# Mutations in a nanobody against an alpha-D-phosphohexomutase domain

The target is an alpha-D-phosphohexomutase C-terminal domain-containing protein from Gammaproteobacteria.

Target sequence: MIPWLLVAGIMSSSGKPLSELVNDRMKLFPCSGEINRKLTDPRGALEVIREHYSADALCVDETDGLSFEFTDWRFNLRMSNTEPVIRLNVESRGDPALMTKQTDEILALLKDQ

Starting nanobody, numbered sequentially rather than by an antibody scheme: QVQLQESGGGLVQAGGSLRLSCAASRSLDSLYFWNWYRQPPGMQRELVATIFGSRYRRYADSVKGRFTISRDRARNTVYLQMNSLKPEDTGVYYCNAERHAEMLGIDEDYWGQGTQVTVSS

All structures and outcomes here are computed predictions, and none comes from an experiment.

Design 1. Arg58Ile replaces a CDR2 arginine that only grazes target Val48 and Glu51. Compared with the parent, here the starting nanobody, the mutant shows a large loss of predicted affinity and is dropped. No reliable pose emerges, so contacts cannot explain the loss, though a positive charge near target Glu51 may matter.

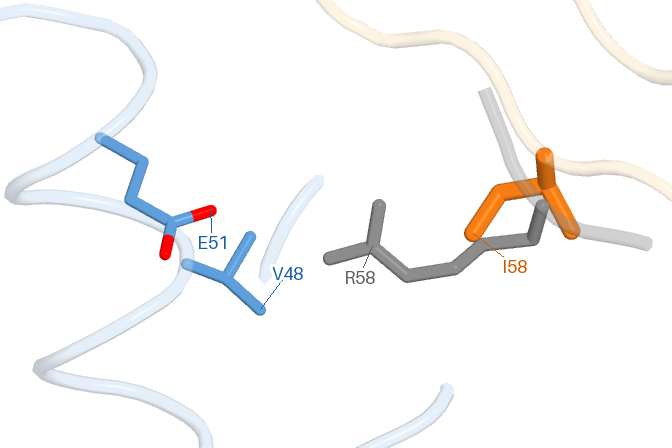
Arg58Ile beside target Val48 and Glu51, with the old side chain gray, the new one orange and target residues blue. The close-ups each come from a single predicted structure, whose polar contacts are dashed; the text counts only contacts that most of the models share.

Design 2. Phe52Tyr adds a hydroxyl to a CDR2 ring that rests on target Glu105 and Leu109. In this variant, the binder's modelled hold is about unchanged, and the parent stays. The tyrosine lies against target His52 and Glu105 and hydrogen-bonds to the latter. Lost contacts may offset that bond: the ring leaves target Leu109, binder Leu31 leaves target Glu105, and binder Phe33 and Tyr56 let go of target Asp112.

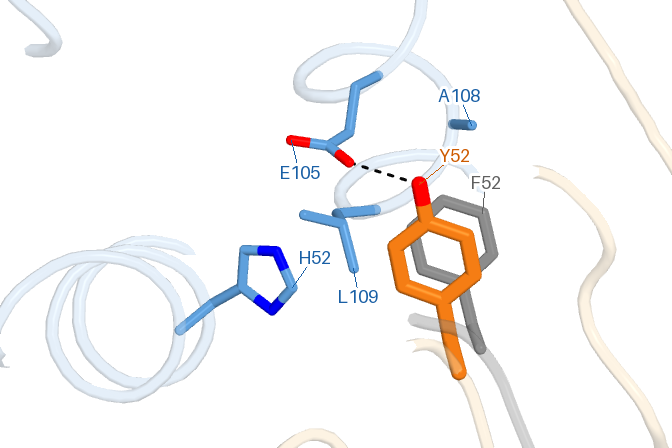
Phe52Tyr with target His52, Glu105, Ala108 and Leu109.

Design 3. Phe33His changes a CDR1 ring that covers target Ala108, Leu109 and Asp112. The mutation is predicted to make the binder less sticky and is not kept. Histidine still reaches target Ala108 and hydrogen-bonds to Asp112, but it leaves Leu109, and binder Tyr56 trades its own bond to that aspartate for packing. A polar ring probably suits this partly hydrophobic patch less well.

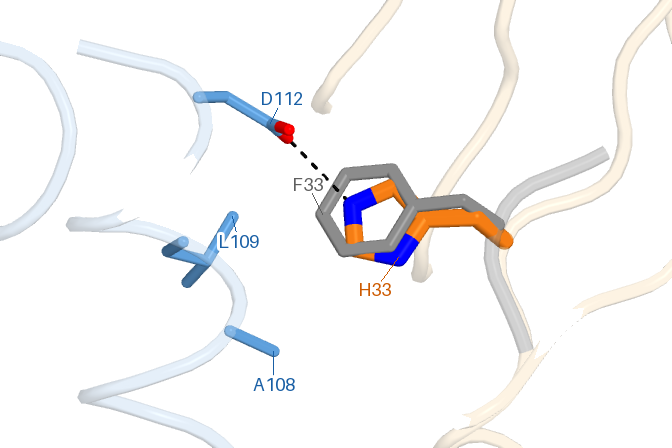
Phe33His with target Ala108, Leu109 and Asp112.

Design 4. Ser30Thr/Leu31Phe alters CDR1, where the serine brushes target Lys101 and Glu105 and the leucine leans on that glutamate. With this pair, affinity is expected to decrease, so the parent stands. The phenylalanine meets both target residues, the threonine makes no lasting contact, and binder Glu102 loses target Leu107. Added bulk may shift the fit, but neither mutation can be singled out.

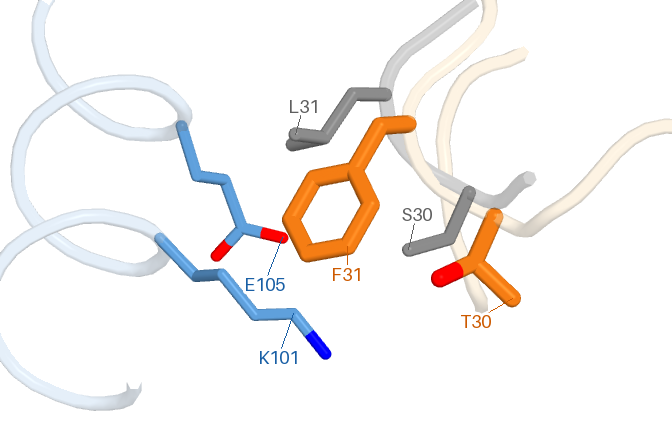
Ser30Thr/Leu31Phe with target Lys101 and Glu105.

Design 5. Phe52His/Ala101Gly changes the CDR2 ring on target Glu105 and Leu109, together with a CDR3 alanine that sits against target Asp104. Relative to the parent, the binder shows a large loss of computed affinity, and the pair is discarded. Its position on the target becomes uncertain. A less hydrophobic ring, a more flexible CDR3 or both could be responsible.

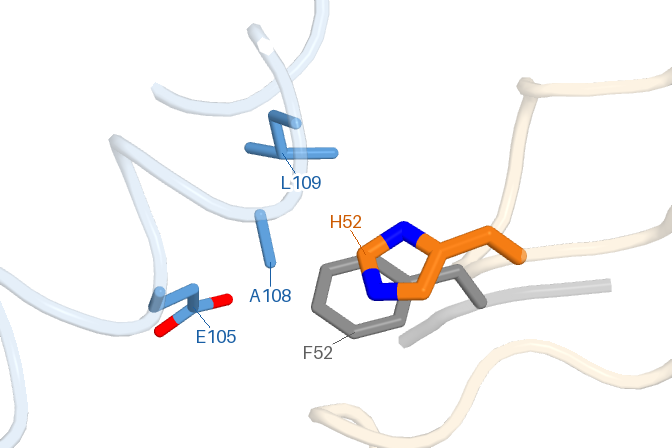
Phe52His with target Glu105, Ala108 and Leu109.

Design 6. Ser54Lys/Arg99Leu replaces a CDR2 serine and a CDR3 arginine, neither in stable contact with the target. In this variant, the predicted hold is stronger, and it becomes the parent. The lysine forms a salt bridge with target Asp56, while the leucine makes no steady contact. Binder Leu31 gains target Lys101, although binder Phe33 leaves target Asp112 and binder Tyr56 loses its hydrogen bonds to target Asp112 and Gln113. The new charge pair is a plausible cause, but its effect cannot be separated from that of Arg99Leu.

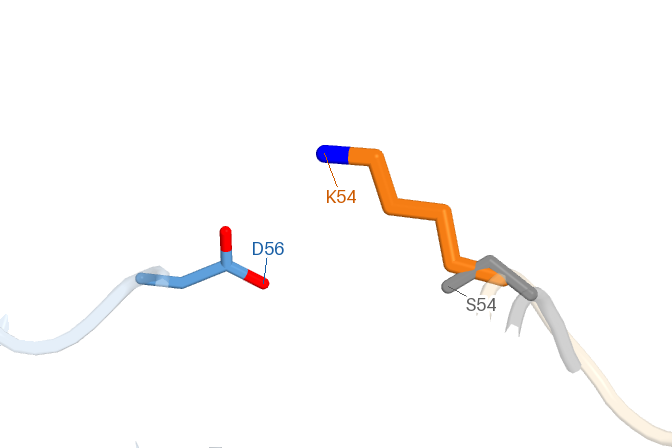
Ser54Lys with target Asp56.

Design 7. Phe33Val shrinks the CDR1 side chain lying on target Ala108 and Leu109. As modelled, it leaves the binder about as sticky as before and is not adopted. Valine has no persistent contact, but binder Phe52 gives up target His52 for Ala108, and binder Asp29 forms a salt bridge with target Lys101. These adjustments may compensate for the missing ring.

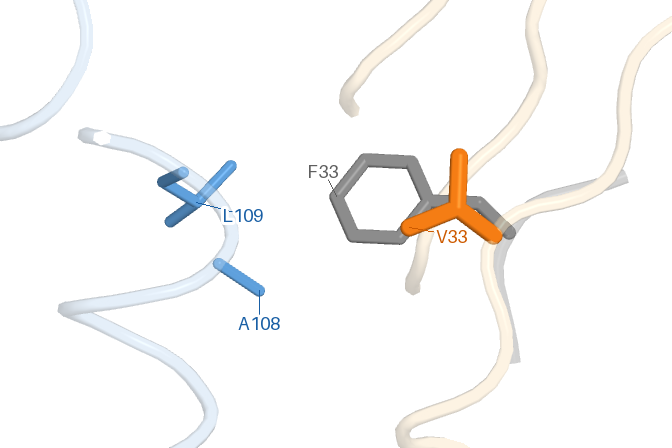
Phe33Val with target Ala108 and Leu109.

Design 8. Tyr56Trp/Leu104Asn changes a CDR2 tyrosine on target Val48 and Leu109, and a CDR3 leucine that touches target Thr100 and has a backbone hydrogen bond to target Asp104. With both mutations, affinity is expected to fall sharply, and the parent is retained. Tryptophan only skims target Val48 and His52, and binder Arg55 loses its bond to that histidine's backbone. Asparagine hydrogen-bonds to target Asp104 but leaves target Thr100 to binder Met103. Poorer hydrophobic packing at either site could explain the result.

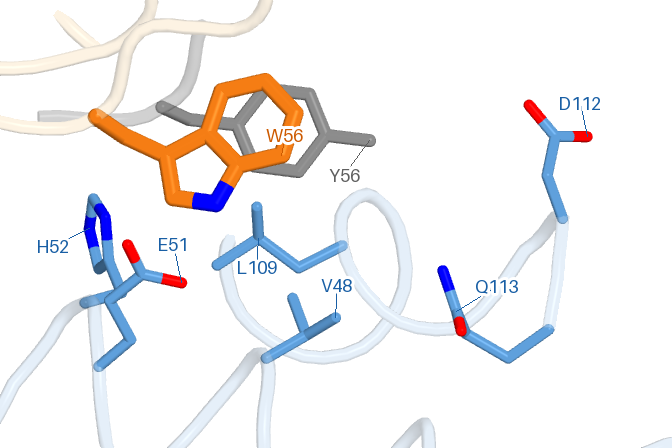
Tyr56Trp with target Val48, Glu51, His52, Leu109, Asp112 and Gln113.

Design 9. Leu104Phe puts a ring in place of the CDR3 leucine on target Thr100 and Asp104. Compared with the parent, the binder shows essentially no change in predicted affinity, so leucine stays. Phenylalanine preserves the packing and the backbone bond and also reaches target Lys101. Binder Asp29 pairs with that lysine, and binder Phe33 and Tyr56 regain target Asp112. The site seems to have room for a ring, though the extra contacts bring no evident benefit.

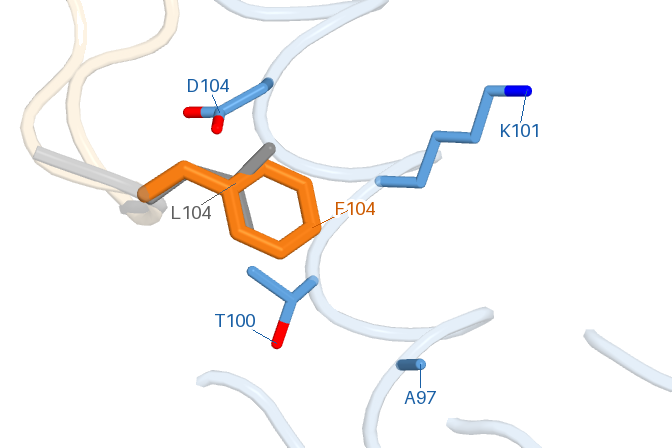
Leu104Phe with target Ala97, Thr100, Lys101 and Asp104.

Design 10. Leu31Ile moves the branch point of a CDR1 side chain that spans target Lys101 and Glu105. In this variant, the computed hold is weaker, and the mutation is set aside. Isoleucine keeps only the lysine contact. Binder Asp29 gains a salt bridge to target Lys101, and binder Tyr56 bonds to target Asp112 and Gln113, but these apparently do not make up for leucine's fit against the glutamate.

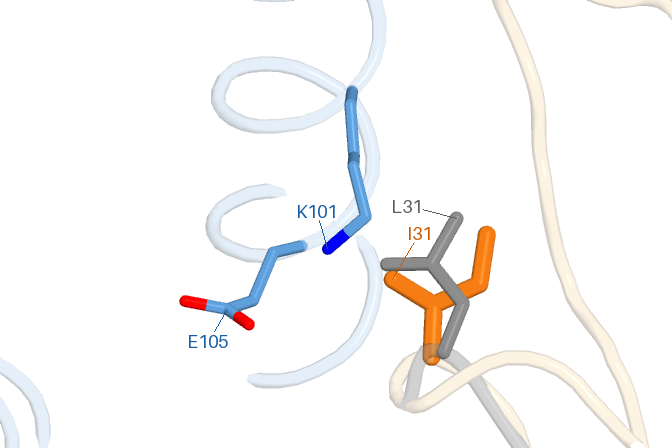
Leu31Ile with target Lys101 and Glu105.

Design 11. Leu31Trp places a much larger side chain at the same contact with target Lys101 and Glu105. It is predicted to render the binder far less sticky, and leucine again stays. Tryptophan lies on target Lys101 and Asp104, missing Glu105, and binder Ser30 loses the parent's hydrogen bond to the lysine. The indole is probably too bulky to sit where leucine does.

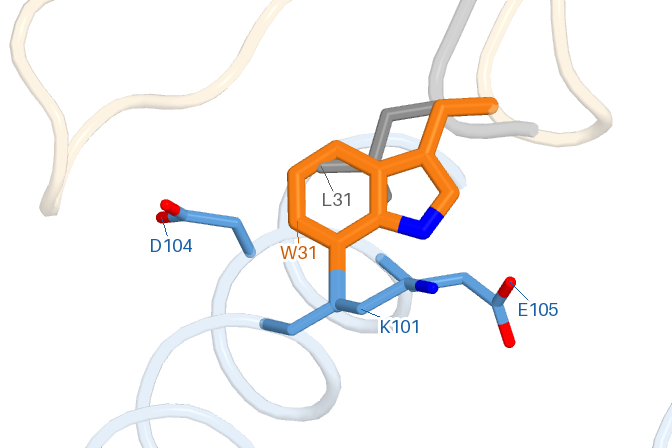
Leu31Trp with target Lys101, Asp104 and Glu105.

Design 12. Lys54His/Ala101Tyr replaces the CDR2 lysine paired with target Asp56 and the CDR3 alanine against target Asp104. With these mutations, predicted affinity drops steeply, and neither is kept. The binder cannot be placed with confidence. Histidine, being mostly neutral, would be a poor salt-bridge partner, and tyrosine may crowd the target helix, but their separate shares are unknown.

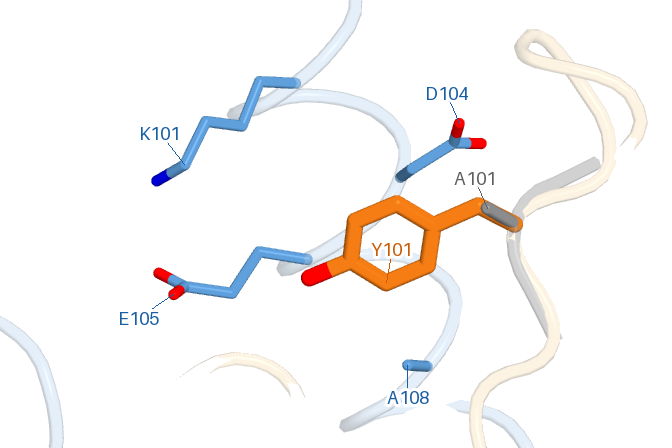
Ala101Tyr with target Lys101, Asp104, Glu105 and Ala108.

Design 13. Arg58Ala trims the CDR2 arginine that lightly touches target Val48 and Glu51. Against the parent, the binder shows a loss of modelled affinity, so arginine remains. Alanine makes no stable contact, and the bond from binder Ser30 to target Lys101 disappears. Since isoleucine also fares poorly here, arginine may contribute through longer-range attraction to the acidic helix or by supporting CDR2.

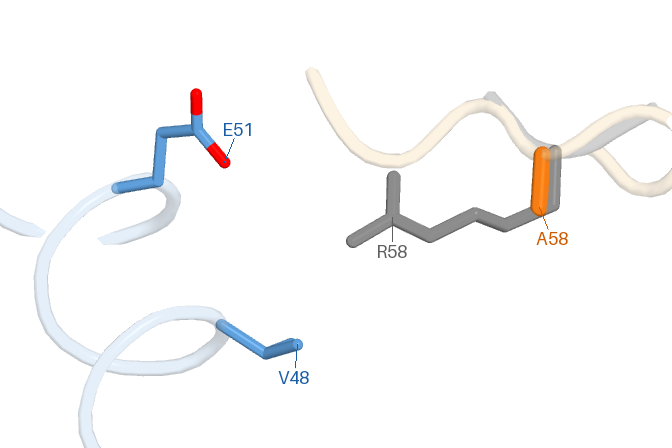
Arg58Ala with target Val48 and Glu51.

Design 14. Phe52Tyr/Leu104Tyr changes the CDR2 ring on target His52, Glu105 and Leu109, and the CDR3 leucine on target Thr100 and Asp104. In this variant, the predicted hold is much weaker, and the parent stands. Binder Tyr52 keeps its packing and hydrogen-bonds to target Glu105, while binder Tyr104 stays on target Thr100 but loses the backbone bond to Asp104. Binder Ser30 and Leu31 also lose target Lys101 and Glu105, respectively. Phe52Tyr alone is about neutral on the earlier parent, which suggests that Leu104Tyr or the combination is the problem.

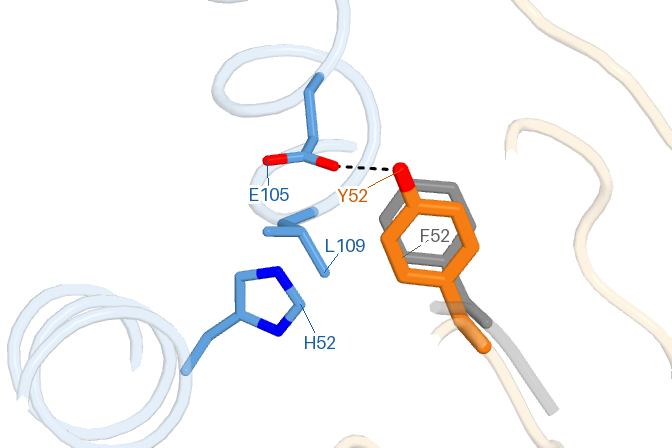
Phe52Tyr with target His52, Glu105 and Leu109.

Design 15. Phe33Leu swaps the CDR1 ring on target Ala108 and Leu109 for an aliphatic side chain. By prediction, the binder is hardly more or less sticky, and the parent is kept. Like valine, leucine loses steady contact while binder Phe52 moves from target His52 to Ala108. The neighboring ring seems able to cover part of the vacated patch.

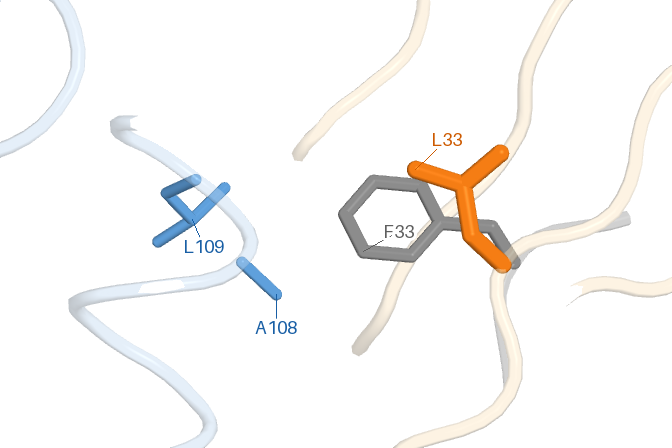
Phe33Leu with target Ala108 and Leu109.

Design 16. Ala101Val enlarges the CDR3 alanine that sits against target Asp104. With this mutation alone, affinity is expected to decrease greatly, and it is rejected. No dependable pose is available to show new contacts. The likely reason is that the loop lies too close to the target helix to admit a branched side chain.

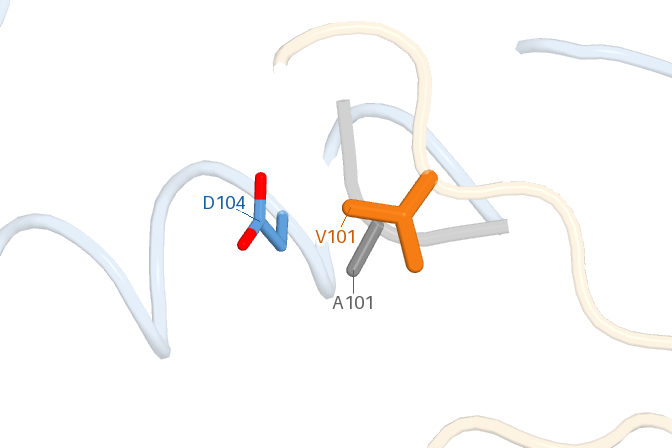
Ala101Val with target Asp104.

Design 17. Trp34Leu replaces a CDR1 tryptophan that has no lasting contact with the target. Compared with the parent, the binder shows a gain in predicted affinity, and the mutation is kept. Leucine does not engage the target either, but binder Phe33 and Tyr56 now pack against target Asp112, and the tyrosine recovers its hydrogen bond to it. The effect is presumably indirect, perhaps through how CDR1 settles. Similar contacts return in design 9 without a gain, so they are an incomplete explanation.

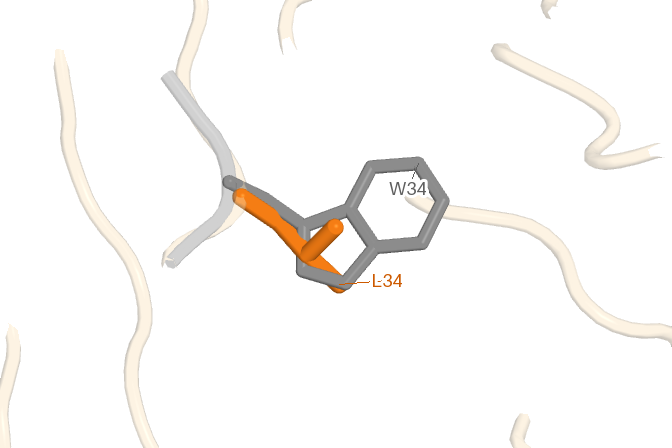
Trp34Leu, with no target residue near enough to be drawn.

The best design overall is design 17, which carries Trp34Leu/Ser54Lys/Arg99Leu. It is predicted to bind far better than the starting nanobody, with moderate confidence in the modelled interface.

Final sequence: QVQLQESGGGLVQAGGSLRLSCAASRSLDSLYFLNWYRQPPGMQRELVATIFGKRYRRYADSVKGRFTISRDRARNTVYLQMNSLKPEDTGVYYCNAELHAEMLGIDEDYWGQGTQVTVSS

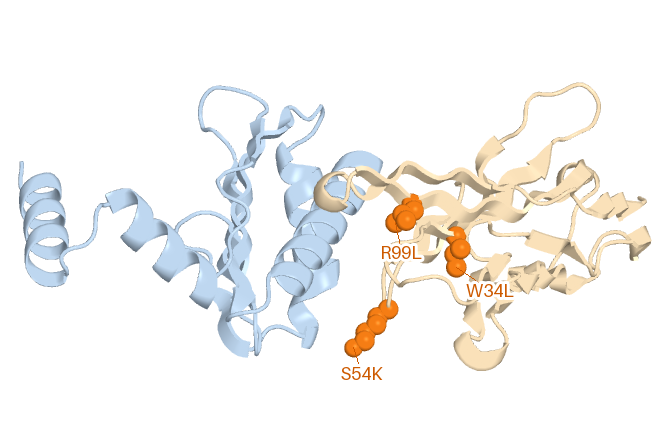
The final complex, with the target pale blue, the binder pale orange and side chains that differ from the start as orange spheres.

The predictions favor a binder that lays nonpolar side chains along the target helix from Thr100 to Asp112 and pairs charges around them. In CDR3, they favor a small alanine at binder 101, with backbone hydrogen bonds from binder Glu102, Met103 and Leu104 to target Asp104 and a salt bridge from binder Glu102 to target Arg37. Binder 104 accepts leucine or phenylalanine. In CDR1, leucine is preferred at 31, against target Lys101 and Glu105, while binder Asp29 and Ser30 bond to that lysine. Binder 33 tolerates phenylalanine, leucine or valine.

In CDR2, the favored design has Phe52 and Tyr56 over target Leu109, Arg55 paired with target Asp56, and Arg58 retained despite its slight contact. Trp34Leu and the Ser54Lys/Arg99Leu pair are worth keeping, although none of these residues makes a steady target contact in the final model, where even the lysine's salt bridge is absent.

The predictions disfavor added bulk at binder 101, isoleucine or tryptophan at 31, histidine at 33, and isoleucine or alanine at 58. Ser30Thr/Leu31Phe, Phe52His/Ala101Gly, Tyr56Trp/Leu104Asn, Lys54His/Ala101Tyr and Phe52Tyr/Leu104Tyr are disfavored as pairs, with each mutation's share unresolved. An added hydrogen bond does not by itself signal better predicted binding, particularly when existing packing is lost.